The target is the DOMON domain of the Caenorhabditis elegans DOMON domain-containing protein Y73F4A.2.

Target sequence: SDFEVYWRFANNSINMQFMNTDIKNNEWTGVGFGDDKNNFVGVFFMVSNNQVTVRTGSTTQHGPPTFTQSGTNTASVSTQALNYFPEDKTMSAVVQIPIQFNGRSLQSCQKWRFVKSG

Starting nanobody binder, numbered sequentially along the chain: QWQLVESGGGLVQAGGSLRLSCTASGFTRIIYGMGWYRQTAGNEREWVAFILSNGKINYADSVKGRFTISRDNAKNTVYLQMNSLKPEDTAVYYCAARAFSLYGFEPLKLYWGQGTPVTVSS

Modelled complex:
Amino acid sequence: SDFEVYWRFANNSINMQFMNTDIKNNEWTGVGFGDDKNNFVGVFFMVSNNQVTVRTGSTTQHGPPTFTQSGTNTASVSTQALNYFPEDKTMSAVVQIPIQFNGRSLQSCQKWRFVKSG
Amino acid sequence: QWQLVESGGGLVQAGGSLRLSCTASGFTRIIYGMGWYRQTAGNEREWVAFILSNGKINYADSVKGRFTISRDNAKNTVYLQMNSLKPEDTAVYYCAARAFSLYGFEPLKLYWGQGTPVTVSS
Repeated sequence: SDFEVYWRFANNSINMQFMNTDIKNNEWTGVGFGDDKNNFVGVFFMVSNNQVTVRTGSTTQHGPPTFTQSGTNTASVSTQALNYFPEDKTMSAVVQIPIQFNGRSLQSCQKWRFVKSG
Repeated sequence: QWQLVESGGGLVQAGGSLRLSCTASGFTRIIYGMGWYRQTAGNEREWVAFILSNGKINYADSVKGRFTISRDNAKNTVYLQMNSLKPEDTAVYYCAARAFSLYGFEPLKLYWGQGTPVTVSS
């Protein structure tokens, strides 16, 4: 699989190491949360100019994300936690996602969806 | 204390072969990939080849068809078989590991060995 994700709960957050090993410049990838495949919220990683940026928002199952905050909390990340290795098309990110995220509780019973453009 | 220990460098005639090895030990972080960079005087380190934990292998265009990377997971060791060597392959070859930790939110970073010199004479 092109997705490798490691996570744990700590301090009312999900601490996550997210990696995608098949992502090119001008593509995006990420993780979404929600039982409705046509409307879920998530954390999305954009690759451009060999750099990764992070946004939160919502998306449909196959559409591009809509980058708006909806809810009480957003994901946080330092710039030192974002890496892109163009030689093998691998991005990585370490993010902290609050359990109360964009109007949802992520503590349990939420479906996780790993998504990629293209 | 983590270590990346390279071996196998040396002096070889053009057209010859060398096999580099690199063994990782003492890592408290999770190693996601290992491979090789090389550096000539006055230049930045150049990516050569990498093998990831998921089995993906990538080579720089300049070495495709001549160099082969492989891994022995039981020994935490990667090898670079370098065939059909050219004078342009002369460099210090650095083992590199990509590793991360779930504790303390440490990102995926490169960790470097001390380097092993390779000289290809014409």

All structures described here, and every gain, loss or lack of change, come from computation rather than measurement.

## Candidate 1: K56R

Lys56, in the binder's CDR2, forms a salt bridge with target Asp2 and hydrogen bonds to both the backbone and side chain of target Thr21. Its replacement with arginine is expected to reduce affinity, so the starting design remains the parent, the best design so far.

Arg56 keeps the salt bridge and backbone bond and rests against target Thr21 and Asp22, but the bond to the Thr21 side chain disappears. Contacts from binder Pro107 and Leu108 are also lost, and either change could contribute to the decline.

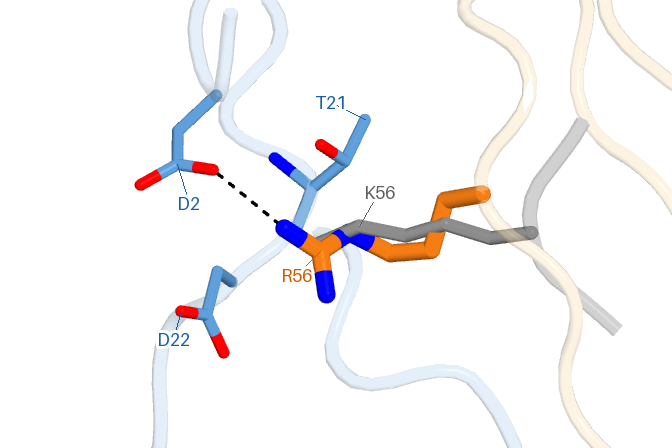
K56R beside target Asp2, Thr21 and Asp22, with the old side chain in gray, the new one in orange and target residues in blue. Only one of the repeated predictions is pictured each time, with dashes for its possible hydrogen bonds; the text goes by what most predictions agree on, which may be fewer bonds.

## Candidate 2: L52V and L102I

Binder Leu52 (CDR2) lies against target Thr21, while binder Leu102 (CDR3) contacts target Tyr6 and makes a backbone hydrogen bond to target Arg8. The double replacement underperforms the parent in silico and is dropped.

Ile102 preserves both interactions, whereas the shorter Val52 only grazes target Glu4, Thr21 and Asp88. Lost reach at position 52 is a plausible cause, although neither replacement is tested alone.

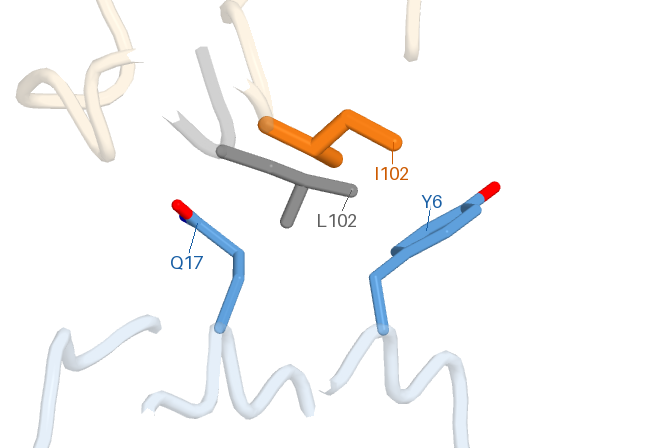
L102I with target Tyr6 and Gln17.

## Candidate 3: L52K

Lysine replaces binder Leu52, putting a flexible, charged side chain where leucine meets target Thr21. In silico, this candidate underperforms, and the parent stands.

Lys52 contacts target Thr21 and Asp88, hydrogen bonding to their backbones and to target Thr90. Meanwhile, binder Leu102, Pro107 and Leu108 lose contacts. The new bonds may not repay those losses and the cost of partly removing the lysine's charge from water.

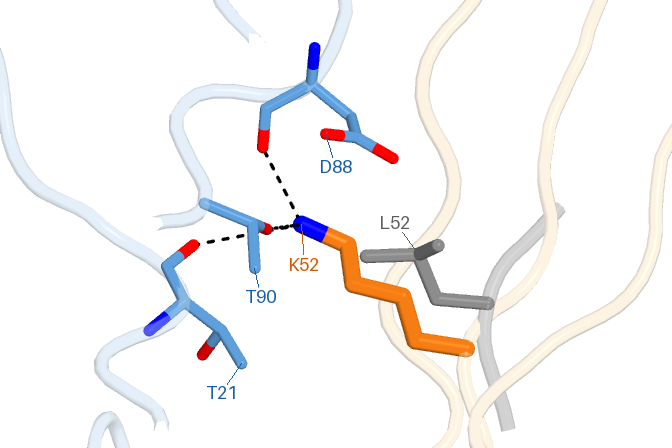
L52K with target Thr21, Asp88 and Thr90.

## Candidate 4: Y32H

In CDR1, binder Tyr32 sits against target Glu4, Met19 and Thr21. Histidine here is expected to enhance affinity, and the candidate becomes the parent.

His32 stays in contact with Met19 and forms a hydrogen bond to Glu4. The smaller ring probably suits this site because it offers the carboxylate a polar partner while still covering the methionine.

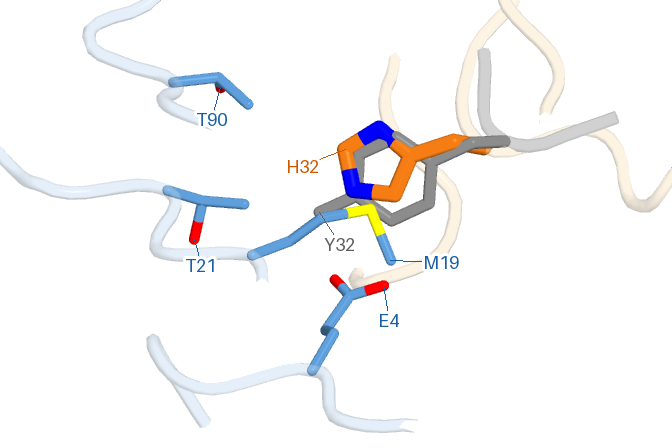
Y32H among target Glu4, Met19, Thr21 and Thr90.

## Candidate 5: R98D

Binder Arg98, in CDR3, leans on target Phe85 and forms a salt bridge with target Asp88. Reversing its charge with aspartate is expected to reduce affinity, so arginine stays.

Asp98 makes neither interaction and places a negative charge close to Asp88. Exchanging attraction for repulsion, along with the lost aromatic contact, likely accounts for the result.

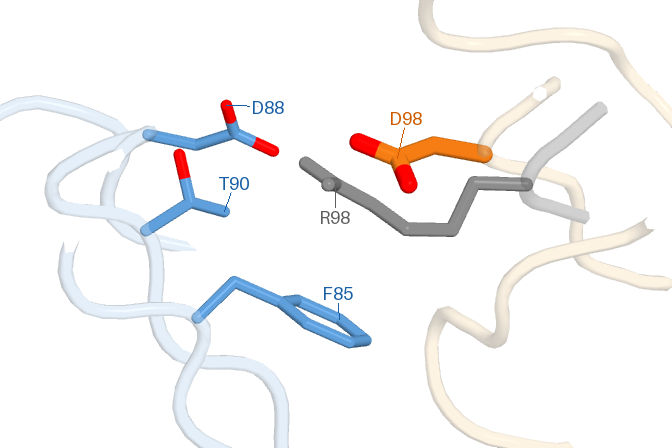
R98D with target Phe85, Asp88 and Thr90.

## Candidate 6: I30V and N54T

In the current parent, Ile30 (CDR1) touches target Tyr6, and Asn54 (CDR2) hydrogen bonds to target Glu4, Thr21 and the Ser1 backbone. The paired replacements leave predicted affinity about the same and are not carried forward.

Val30 has no persistent contact, and Thr54 lies against Glu4 without the former hydrogen bonds. Those interactions may be dispensable, or offset by a new bond between binder Arg98 and target Thr90.

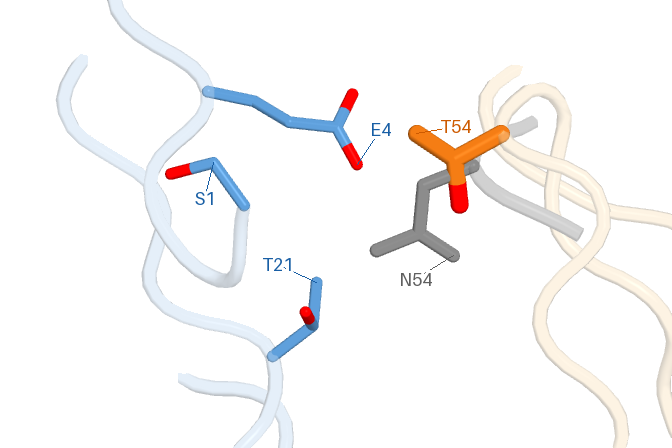
N54T near target Ser1, Glu4 and Thr21.

## Candidate 7: Y103M

Methionine takes the place of binder Tyr103, a CDR3 residue resting on target Arg8. The candidate roughly matches the parent in silico, and the parent is retained.

Met103 hydrogen bonds to Arg8 through the backbone, while binder Lys56 switches its salt bridge from target Asp2 to Asp22. The neutral result suggests that the aromatic ring at position 103 contributes little.

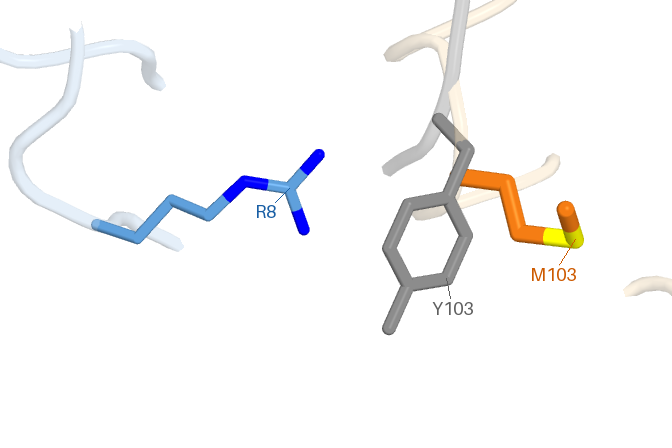
Y103M next to target Arg8.

## Candidate 8: L52R

Binder Leu52, still in contact with target Thr21, is replaced by arginine. This candidate outperforms the parent in silico and succeeds it, carrying Y32H and L52R.

Arg52 reproduces the lysine's contacts with target Thr21, Asp88 and Thr90 and adds a salt bridge to Asp88. Binder framework residue Tyr37 also gains a hydrogen bond to target Glu87. Since lysine underperforms, albeit in an earlier parent, positive charge alone seems insufficient. Arginine's longer reach and broad guanidinium group probably let it engage the backbone and carboxylate together.

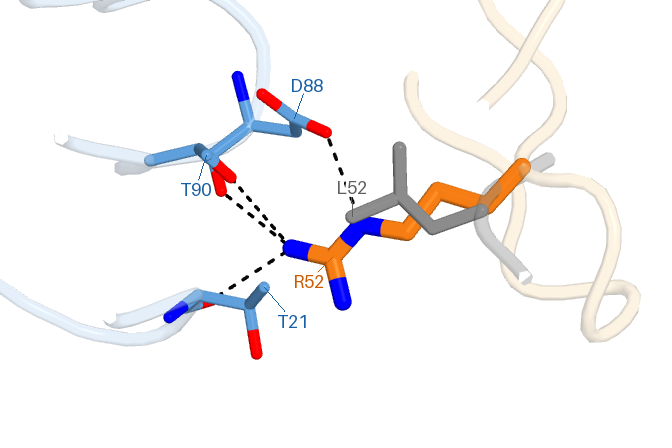
L52R with target Thr21, Asp88 and Thr90.

## Candidate 9: Y103S

In this parent, binder Tyr103 no longer touches the target consistently. Replacing it with serine is expected to enhance affinity slightly, and Y103S joins the parent.

Ser103 also lacks a stable target partner, so the contacts do not explain the gain. As with methionine, the result suggests that the ring is unnecessary.

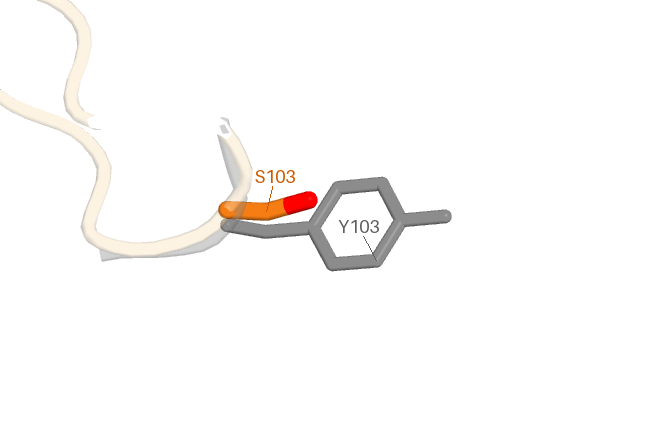
Y103S, with no target residue close enough to be drawn.

## Candidate 10: R98I and K109S

Both replacements fall in the binder's CDR3. Arg98 contacts target Phe85 and Thr90 and pairs with target Asp88, whereas Lys109 only brushes target Asn83 and Phe85. The candidate underperforms by a wide margin in silico and is discarded.

Ile98 retains only the Phe85 contact, and Ser109 remains peripheral. Binder His32 loses its bond to target Glu4, and binder Arg52 its bond to target Thr90. Removal of the Arg98 salt bridge is a likely contributor, consistent with R98D, but the effect of K109S cannot be separated.

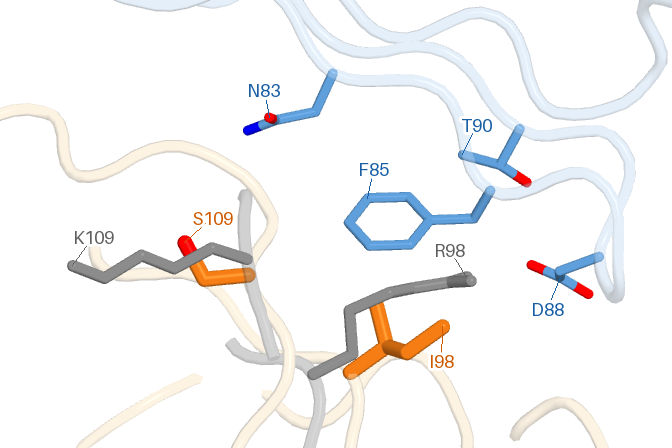
R98I and K109S with target Asn83, Phe85, Asp88 and Thr90.

## Candidate 11: R52T

Threonine replaces binder Arg52, which links target Thr21, Asp88 and Thr90. The change is expected to reduce affinity greatly, and the parent keeps its arginine.

Thr52 scarcely reaches Asp88, and the salt bridge and hydrogen bonds are gone. Like valine, this short, branched side chain appears unable to span the gap to the target.

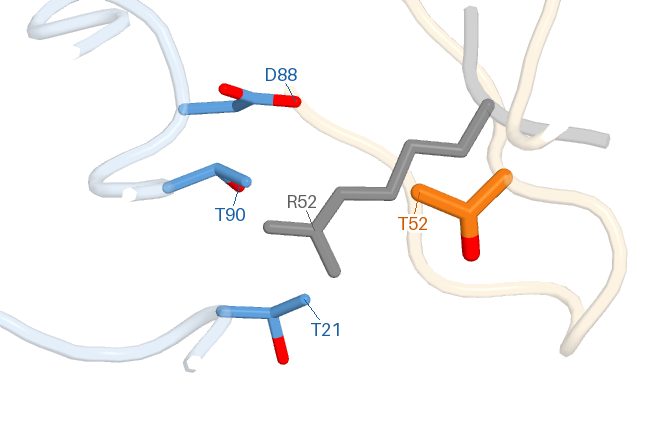
R52T with target Thr21, Asp88 and Thr90.

## Candidate 12: H32I and L110Y

Binder His32 hydrogen bonds to target Glu4, and binder Leu110, in CDR3, lies against target Phe85. Together, the replacements underperform in silico, leaving the parent unchanged.

Ile32 contacts target Met19, but its side chain cannot hydrogen bond to Glu4. Tyr110 keeps the Phe85 contact and adds a bond to target Glu87. Binder Arg52 now pairs with Glu4 and loses its bonds to the backbones of target Thr21 and Asp88. This disturbed polar network may outweigh the gains, though neither replacement can be blamed individually.

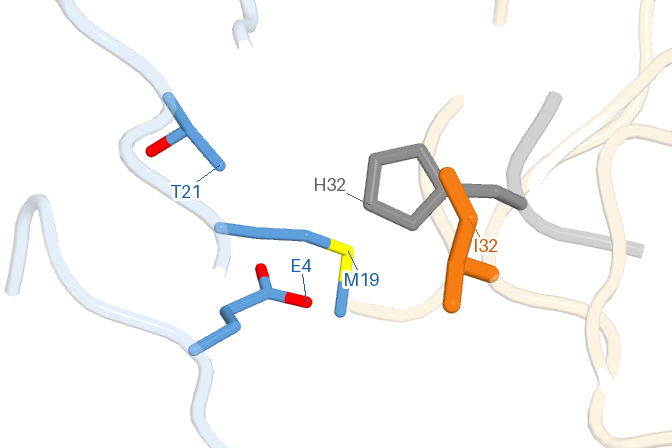
H32I with target Glu4, Met19 and Thr21.

## Candidate 13: I57T and P107G

Binder Ile57 (CDR2) has no lasting target contact, and binder Pro107 (CDR3) touches target Ala81. With both replaced, the candidate slightly outperforms the parent in silico and takes its place.

Thr57 likewise makes no lasting contact, while binder Gly107 and Ser101 gain backbone hydrogen bonds to target Gln17. Glycine supplies the amide hydrogen and flexibility that proline lacks, which may help the loop settle against the target strand. A contribution from I57T cannot be excluded.

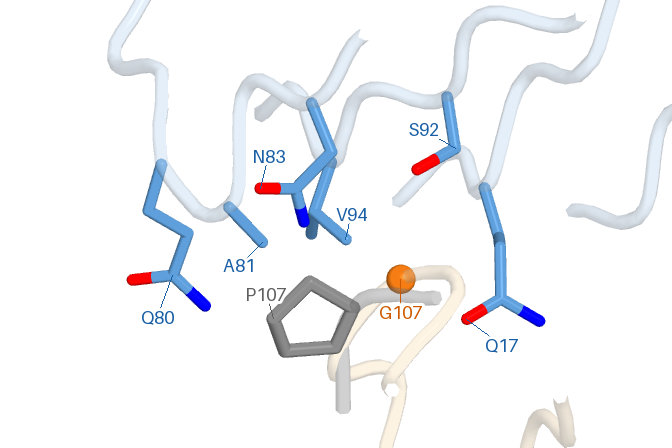
P107G among target Gln17, Gln80, Ala81, Asn83, Ser92 and Val94.

## Candidate 14: F105Q

Binder Phe105, in CDR3, nestles among target strand residues Tyr6, Trp7, Arg8, Asn15, Met16, Gln17 and Val94. Glutamine at this position is expected to reduce affinity and is not adopted.

Gln105 instead hydrogen bonds to target Asn15, Gln80 and Gln96, and binder Arg52 loses hydrogen bonds to target Asp88 and Thr90. The new bonds, which compete with water, probably cannot make up for the ring's extensive packing.

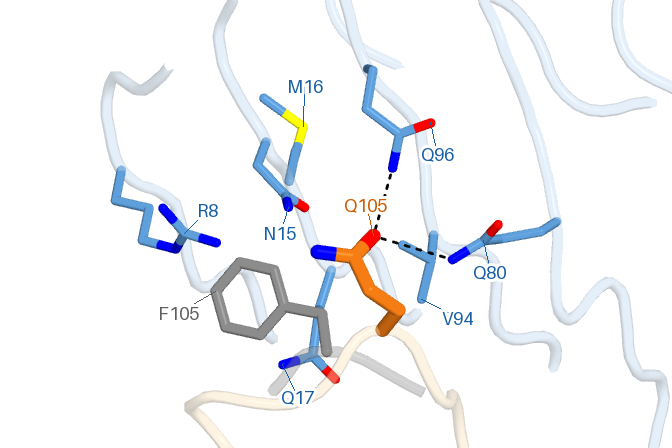
F105Q with target Arg8, Asn15, Met16, Gln17, Gln80, Val94 and Gln96.

## Final design and predicted preferences

The best design is candidate 13, which carries Y32H, L52R, I57T, Y103S and P107G. It far outperforms the starting nanobody in silico, and its interface is predicted with confidence.

Final sequence: QWQLVESGGGLVQAGGSLRLSCTASGFTRIIHGMGWYRQTAGNEREWVAFIRSNGKTNYADSVKGRFTISRDNAKNTVYLQMNSLKPEDTAVYYCAARAFSLSGFEGLKLYWGQGTPVTVSS

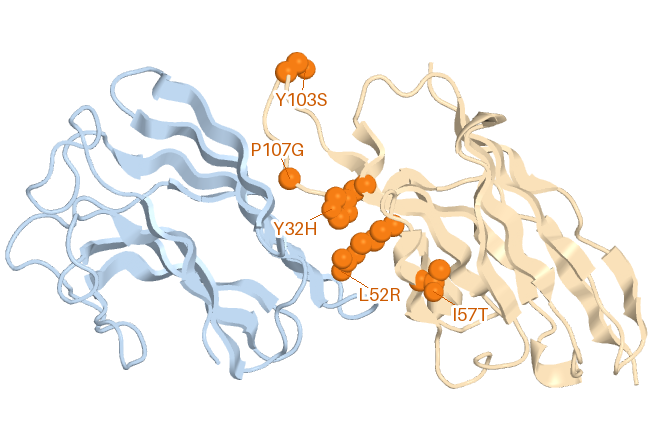
The final complex, with the target in pale blue, the binder in pale orange and side chains that differ from the start as orange spheres.

The predictions favor arginines at binder positions 52 and 98, both paired with target Asp88, and a compact hydrogen-bonding residue such as histidine at position 32, facing target Glu4. Binder framework residues Tyr37 and Trp47 support this polar region through target Glu87.

Across the target's strands, the models favor aromatic and aliphatic CDR3 side chains. Binder Phe100, Leu102 and Phe105 cover the surface around target Tyr6, while binder Leu108 and Leu110 meet target Phe85. Glycine at binder position 107 may aid backbone bonding to target Gln17, and binder position 103 can be small.

The changes to avoid, according to these predictions, are short residues or lysine at binder position 52, acidic and probably aliphatic residues at 98, arginine at 56, and trading the Phe105 ring for a polar amide.